# Substitutions in a minibinder against an L,D-transpeptidase domain

Target, an L,D-TPase catalytic domain-containing protein: MITDPGRIQNAAVHITVDLTSQRLRVRSAELTGEFKISSGLLPGHGTPGSGKCFAPDAMEPMHYSSLYNNAPMANTIFFNGNIAVHATGAEALLGRPASHGCIRLSKADSKTVYDLVRANGKNNAVICVEGITPGKPAK

Starting 64-residue minibinder: VELLYDAEDGDEGIKVTVYYDNGDYKVKEYYYTEEYINRIVEAIDEQYEDDDDVYLEFELLNEY

Modelled complex:
């Protein structure tokens, strides 16, 4: 977790995961964009870290999850323990929570984000999580 | 063109839950290739698109 406001403010790549809107926003000199995501599904798999910022940790062009039957995870950027940003082929679910905690992007958008962070250096990027995961309305 | 699915652990799984305003719900699991999952999701969205007292929940059983 990053607590230094200067580190956050001065990053070359700012990534914002907005759990409420199910969007990932990117701001950098190279591009500014907004991409649909699918985050962790409530009640038991909600993506953690809302209100906090993180540095990218490991980056892998292809990762296989040991936690979920060796599931493929292209263009993976870990940022909070086992929680990462990665590609999904299940693109019809983008815009709503459906995962077990990771932030899923389309294959094209994941490559865009991965290549941007790689080109700028992972130590020059920040990933901030905000908002509240949508769920079943209370009745 | 052949769509080859790695069959070592079988198909991908999705659990679909339909919640109704009265507290009832229905659950169904589907197993599929990656291409088929998107068609299932789209078909279910279409089935309930005019049903404003329903909440749909999709859980990917084999993804992180």
């Amino acid at each position: 977790m990053i607590t230094d406001p200067g580190r956050i403010q001065n990053a070359a790549v700012h990534i914002t995961v907005d759990l409420t809107s199910q969007r990932l926003r990117v701001r950098s000199a190279e591009l500014t964009g907004e991409f649909k995501i699918s985050s962790g599904l409530l009640p038991g798999h909600g993506t953690p870290g809302s209100g906090k910022c993180f540095a990218p940790d490991a980056m892998e062009p292809m990762h296989y999850s040991s936690l979920y039957n060796n599931a493929p995870m292209a263009n993976t950027i870990f940022f909070n323990g086992n929680i990462a940003v990665h590609a999904t082929g299940a693109e019809a679910l983008l815009g709503r929570p459906a995962s077990h905690g990771c932030i899923r992007l389309s294959k094209a958008d994941s490559k865009t984000v991965y290549d941007l962070v790689r080109a700028n250096g992972k130590n020059n990027a920040v990933i901030c999580v905000e908002g509240i995961t949508p769920g079943k309305p209370a009745k | 063109v052949e769509l080859l699915y790695d069959a070592e652990d079988g198909d991908e799984g999705i659990k679909v839950t339909v919640y109704y305003d009265n507290g009832d719900y229905k659950v169904k699991e589907y197993y599929y290739t990656e291409e088929y999952i998107n068609r299932i999701v789209e078909a279910i969205d279409e089935q309930y698109e005019d049903d404003d007292d329903v909440y749909l929940e999709f859980e990917l059983l084999n993804e992180y």

The site had two main parts. Binder helix 1 lay against target G89–R96, while binder strand 3 ran past target L41 and delivered the tail to target Y68, H100, C102 and R104. All structures and binding effects here came from computation, not experiment.

Target residues are always labelled as such; all others are the binder's. Each candidate was made from the incumbent, the best design so far.

## Candidate 1

The substitutions were E34→P, F58→L, E59→R and E63→K. E34 and E63 had formed salt bridges with target K107 and R104, respectively; F58 had touched target L93 and R96, and E59 target L41 and H100. The predicted result was a large loss of binding. No reliable pose emerged, so the cause remained unclear.

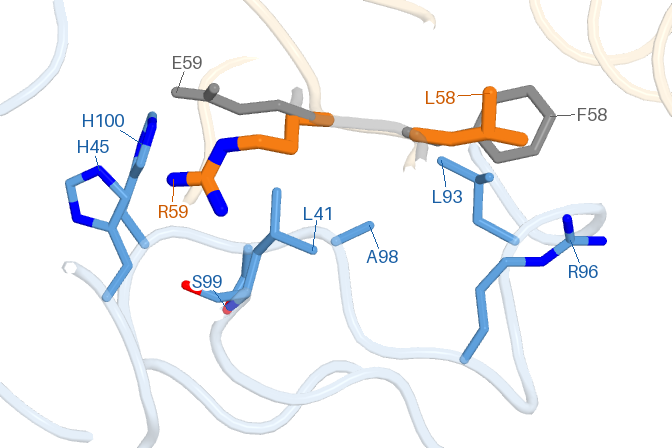
E59→R and F58→L overlaid on the earlier pose near target L41, L93 and H100, with old side chains gray, new ones orange and target residues blue. Each close-up shows one of several predicted models, with close polar atoms joined by dashes; the discussion ignores those that don't recur across predictions.

## Candidate 2

This candidate combined E42→K, E57→T and Y64→P. E42 had grazed target A92, E57 had touched target L41, and Y64 had rested against target L67, Y68, N82 and C102. The computed verdict was favorable, and it became the incumbent.

K42 settled against target A92, and T57 retained the contact at target L41. P64 met target Y68, M73 and C102, extending backbone hydrogen bonding from target H100 to G101 and C102, although L60 lost target A98. Proline's restricted backbone may have organized the tail for this pairing.

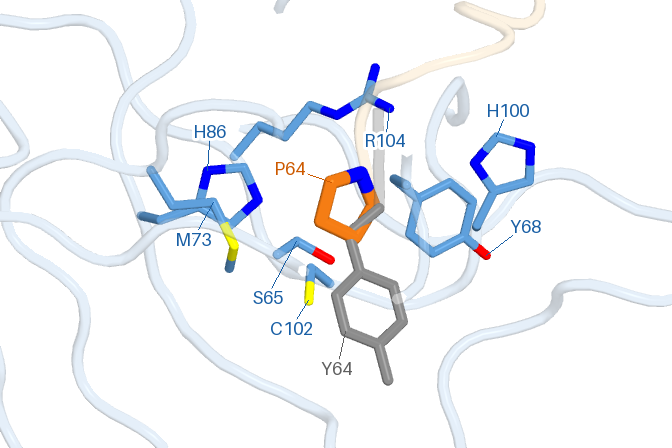
Y64→P beside target Y68, M73, H100 and C102.

## Candidate 3

Of the positions changed by N22→D, D24→T, Y36→N and I37→V, only I37 had reached the target, brushing its A90. The set yielded a tighter predicted binder and was carried forward. V37 packed against target A90, while L60 lost that contact. The shorter side chain perhaps fitted better, but its contribution was not isolated.

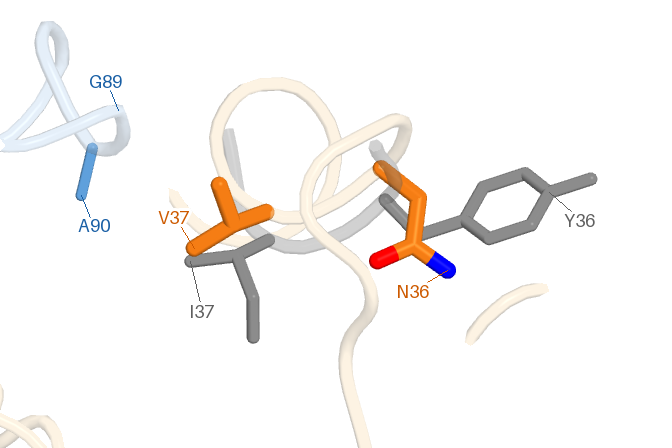
I37→V and Y36→N near target G89 and A90.

## Candidate 4

E34→L, D45→L, N62→Y and E63→D came together. E34, D45 and E63 had paired with target K107, R96 and R104, respectively; N62 had skimmed target Y68, N69 and A71. Modelled binding was far worse. No dependable pose was found, though removing acidic partners of basic target residues may have contributed.

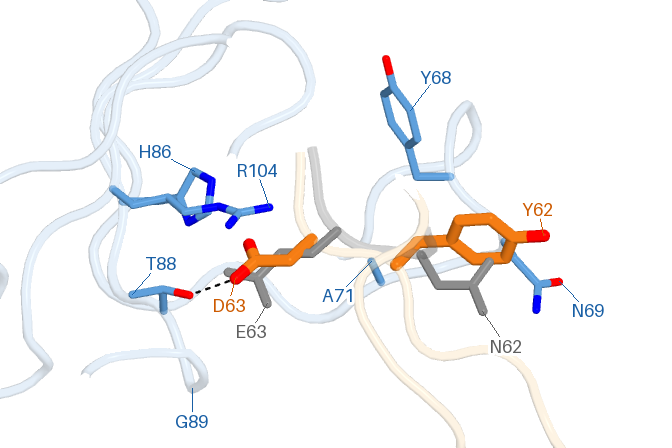
E63→D and N62→Y with target Y68, T88 and R104.

## Candidate 5

Next came E34→S, V41→L, D53→F and L61→I. E34 had paired with target K107, V41 had touched target A92 and L93, and L61 had grazed target Y68 and H100; D53 had lacked a steady partner. The set appeared strongly unfavorable to predicted binding. Without a trustworthy pose, contacts offered no explanation.

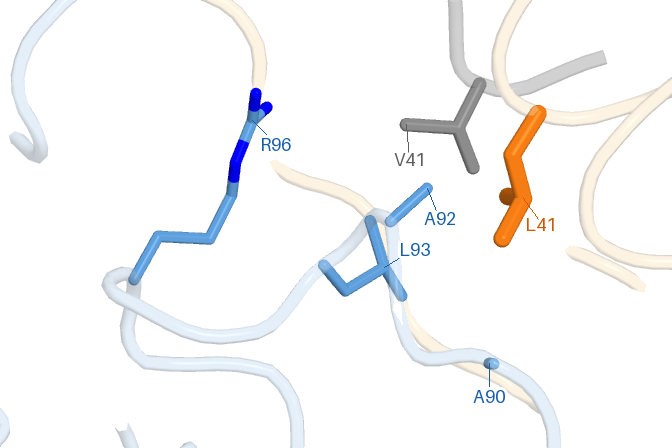
V41→L with target A92, L93 and R96.

## Candidate 6

D11→S and I14→M changed a loop and a strand 1 position, neither in steady contact with the target. Predicted affinity rose, giving a new incumbent. Neither new residue engaged the target, while L60 lost packing with target R104, and E63 with target H86. The contacts did not explain the gain.

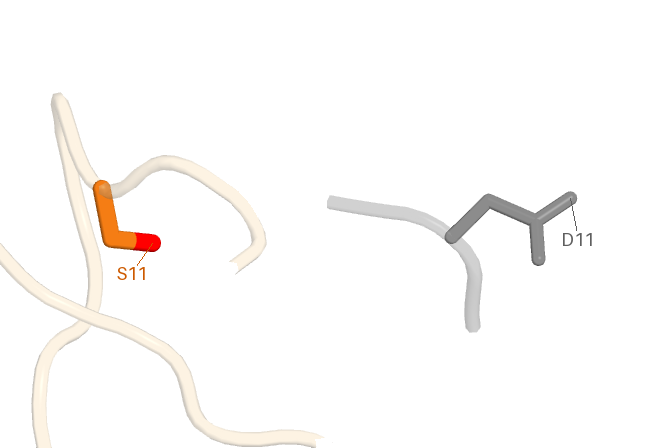
D11→S, with the old binder overlaid on the new pose and no target residue close enough to draw.

## Candidate 7

This candidate carried E2→T, N38→D, D45→E and P64→Y. E2 had lacked steady contacts, N38 had hydrogen-bonded to the backbone of target G89, E91 and A92, and D45 had paired with target R96. P64 had made backbone bonds with target H100 and C102. The result was a large predicted loss.

E45 kept the salt bridge, but D38 lost the bond to target G89, and Y64, despite broader packing, lost that to target C102. Weaker recognition of the target backbone was a plausible cause.

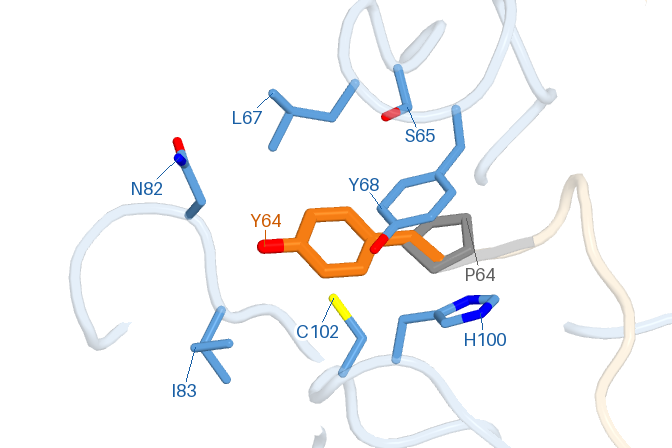
P64→Y beside target L67, Y68, N82 and C102.

## Candidate 8

T57→D, E59→Y, N62→E and E63→V altered strand 3 and the tail. T57 had touched target L41, and N62 had grazed target Y68; E59 had bonded to target H100, and E63 to target T88 and R104. The computed verdict was strongly unfavorable. The binder could not be placed reliably, leaving the cause unresolved.

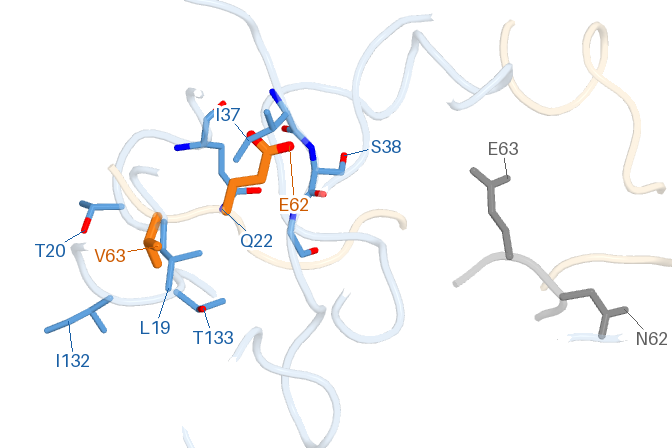
E63→V and N62→E overlaid on the earlier pose, with target L19, T20, S38 and I132.

## Candidate 9

Here the substitutions were D21→N, K42→Y, N62→D and E63→L. D21 and E63 had paired with target K136 and R104, respectively; K42 had touched target A92, and N62 had brushed target Y68. They yielded a looser predicted binder. Y42 and D62 made similar contacts to before, but both salt bridges and the bond to target T88 disappeared, perhaps jointly explaining the decline.

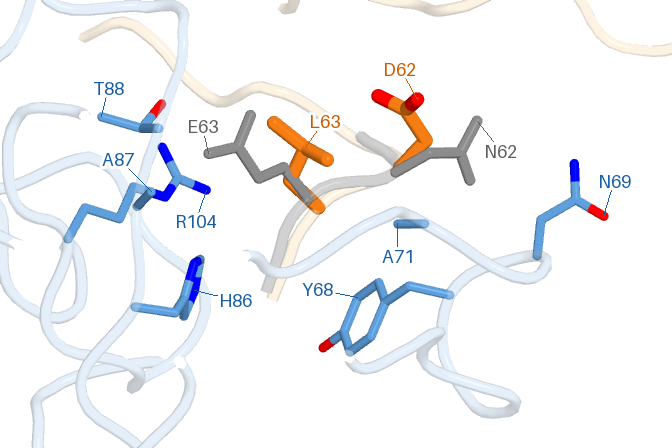
E63→L and N62→D near target Y68, T88 and R104.

## Candidate 10

Y19→R and V41→F replaced residues that had rested on target P137 and on target A92 and L93, respectively. Modelled binding was far worse. R19 only brushed target P43, while F41 kept valine's partners and added target R96. Either the lost tyrosine packing or excess bulk on helix 1 could have been responsible.

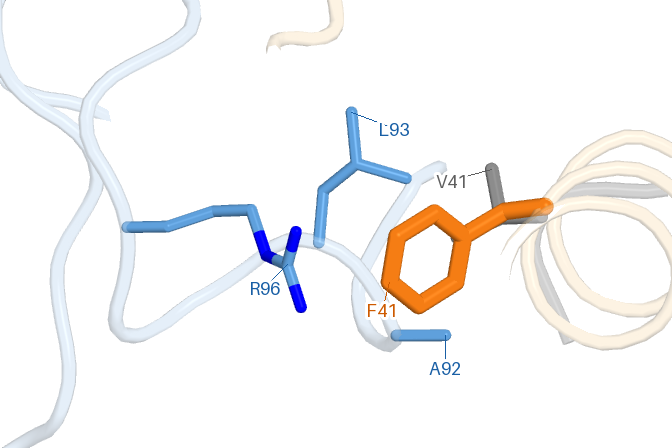
V41→F beside target A92, L93 and R96.

## Candidate 11

T57→V, L60→Y, E63→H and P64→V were combined. The old residues' partners had included target L41, L93, R104 and Y68, respectively. The combination appeared highly unfavorable to predicted binding.

Y60 and H63 made extensive contacts, but V64 lost target Y68 and M73. The pose shifted, and N38 lost its bonds to target G89 and E91. Accommodating the new rings may have displaced helix 1.

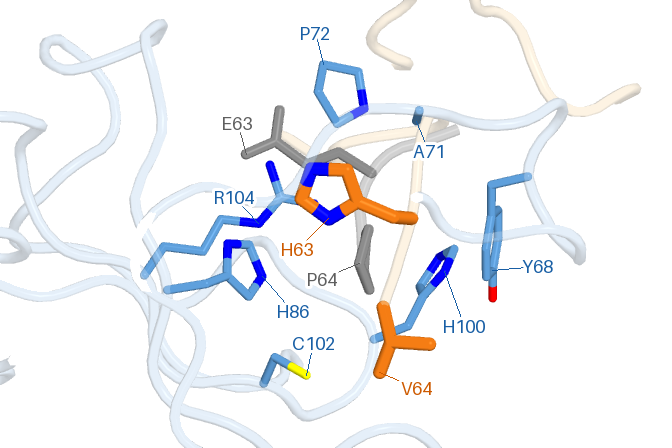
P64→V and E63→H near target Y68, H86, C102 and R104.

## Candidate 12

The next set was V37→L, Y55→D, T57→E and P64→Y, at positions that had contacted target A90, G135/K136, L41 and C102, respectively. Predicted affinity fell sharply. L37 and E57 kept their partners, D55 traded aromatic packing for a salt bridge with target K139, and Y64 again lacked the backbone bond to target C102. The latter two changes seemed the likelier causes.

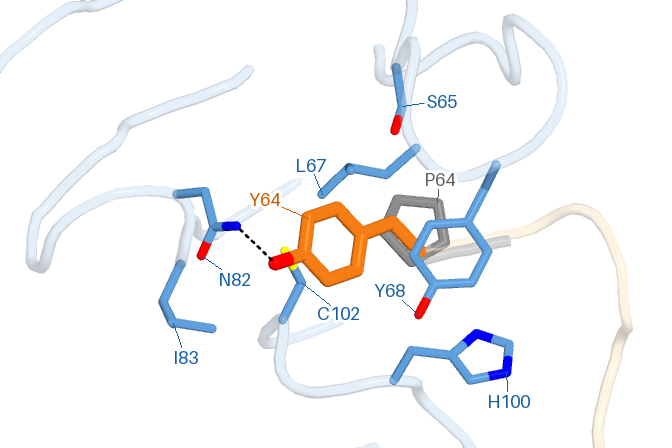
P64→Y with target Y68, N82, H100 and C102.

## Candidate 13

N38→F, L60→H and N62→V followed. N38 had bonded to the backbone around target E91, L60 had touched target L93, and N62 had grazed target Y68. The result was a large loss in computed binding. No credible pose emerged, although phenylalanine's inability to reproduce asparagine's hydrogen bonds suggested one reason.

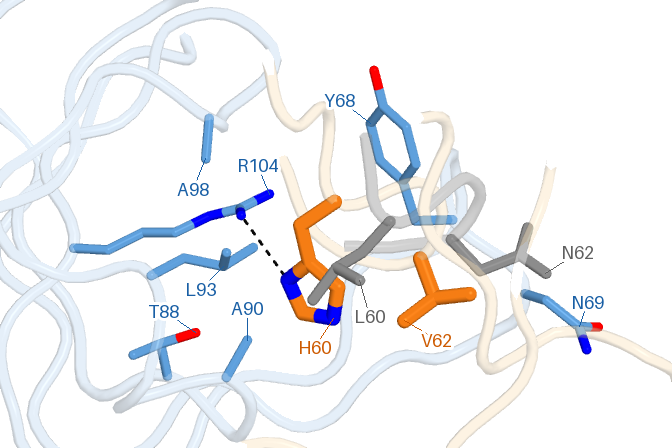
L60→H and N62→V with target Y68, L93 and R104.

## Candidate 14

E59→D shortened a partner of target H100, and E63→R reversed the charge facing target T88 and R104. The predicted verdict was neutral, and the incumbent stayed. D59 kept the hydrogen bond and touched target L41, while R63 retained only backbone bonds to target H100 and R104. The salt bridge therefore seemed dispensable, unless D59 compensated.

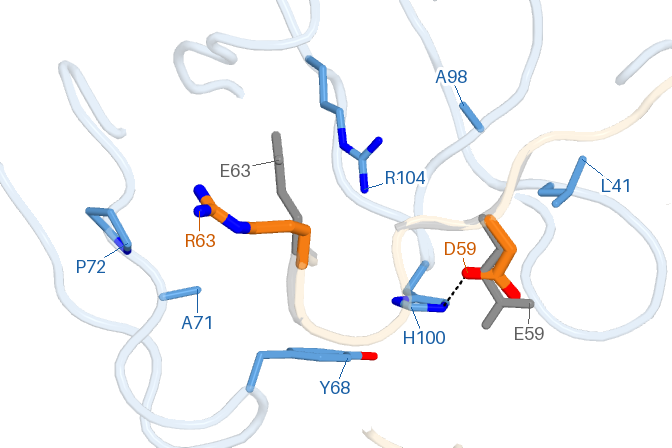
E63→R and E59→D near target L41, H100 and R104.

## Candidate 15

N38→Q and L61→V were paired. N38 had bonded to target G89, E91 and A92, whereas L61 had lightly touched target Y68 and H100. They yielded a much looser predicted binder. V61 behaved like leucine, but Q38 lost those bonds, and K42 left target A92. Glutamine's extra methylene probably put its amide out of register.

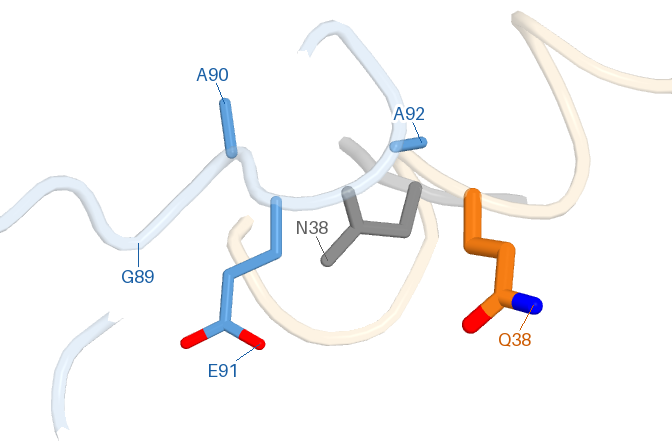
N38→Q beside target G89, A90, E91 and A92.

## Candidate 16

N62→D and E63→R changed a glancing neighbor of target Y68 and the partner of target T88 and R104. Modelled binding was essentially unaffected, and neither was kept. D62 remained peripheral, and R63 kept only a backbone bond to target H100. This again suggested that the salt bridge was optional.

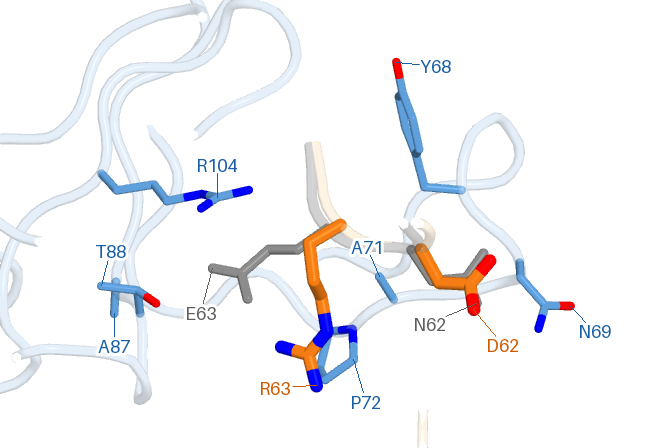
E63→R and N62→D near target Y68, T88 and R104.

## Candidate 17

This candidate combined M14→L, V41→I, Y55→D and P64→Y. M14 had lacked steady contacts; the others had touched target A92/L93, G135/K136 and C102, respectively. The set appeared very unfavorable to predicted binding. I41 kept its partners and D55 formed a salt bridge with target K136, but packing on target G135 and the backbone bond to target C102 vanished, plausibly outweighing that addition.

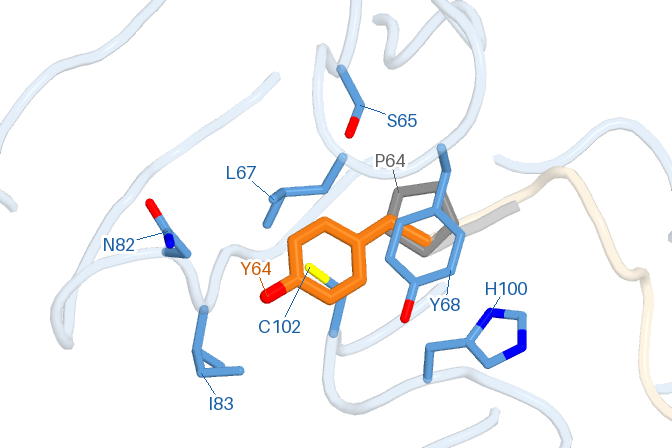
P64→Y near target L67, Y68, H100 and C102.

## The best design and what the target favored

Candidate 6 was best overall, with far better predicted binding than the start. It carried D11→S, I14→M, N22→D, D24→T, Y36→N, I37→V, E42→K, E57→T and Y64→P.

Final sequence: VELLYDAEDGSEGMKVTVYYDDGTYKVKEYYYTEENVNRIVKAIDEQYEDDDDVYLTFELLNEP

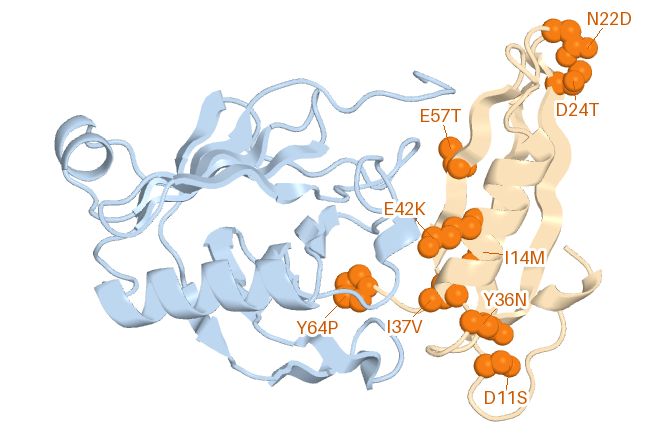
The final complex, with the target pale blue, the binder pale orange and side chains that differ from the start as orange spheres.

Because substitutions always came in groups, preferences at single positions remained inferences. On helix 1, the predictions favored a short, neutral amide at 38 to bond with the target backbone, and compact valines at 37 and 41 against target A90, A92 and L93. D45 supplied an acid for target R96.

On strand 3, they favored aromatic Y55 against target G135 and K136, hydrophobic F58 and L60 around target L93, and an acid at 59 for target H100. In the tail, they favored proline at 64, pairing with the backbone of target H100 and C102. Position 63 accepted glutamate or arginine; its other replacements appeared only in losing candidates.

The predictions argued against combinations that replaced N38, enlarged V41, put aspartate at 55 or restored tyrosine at 64. Close fit to the target backbone appeared to matter more than added contacts from larger side chains.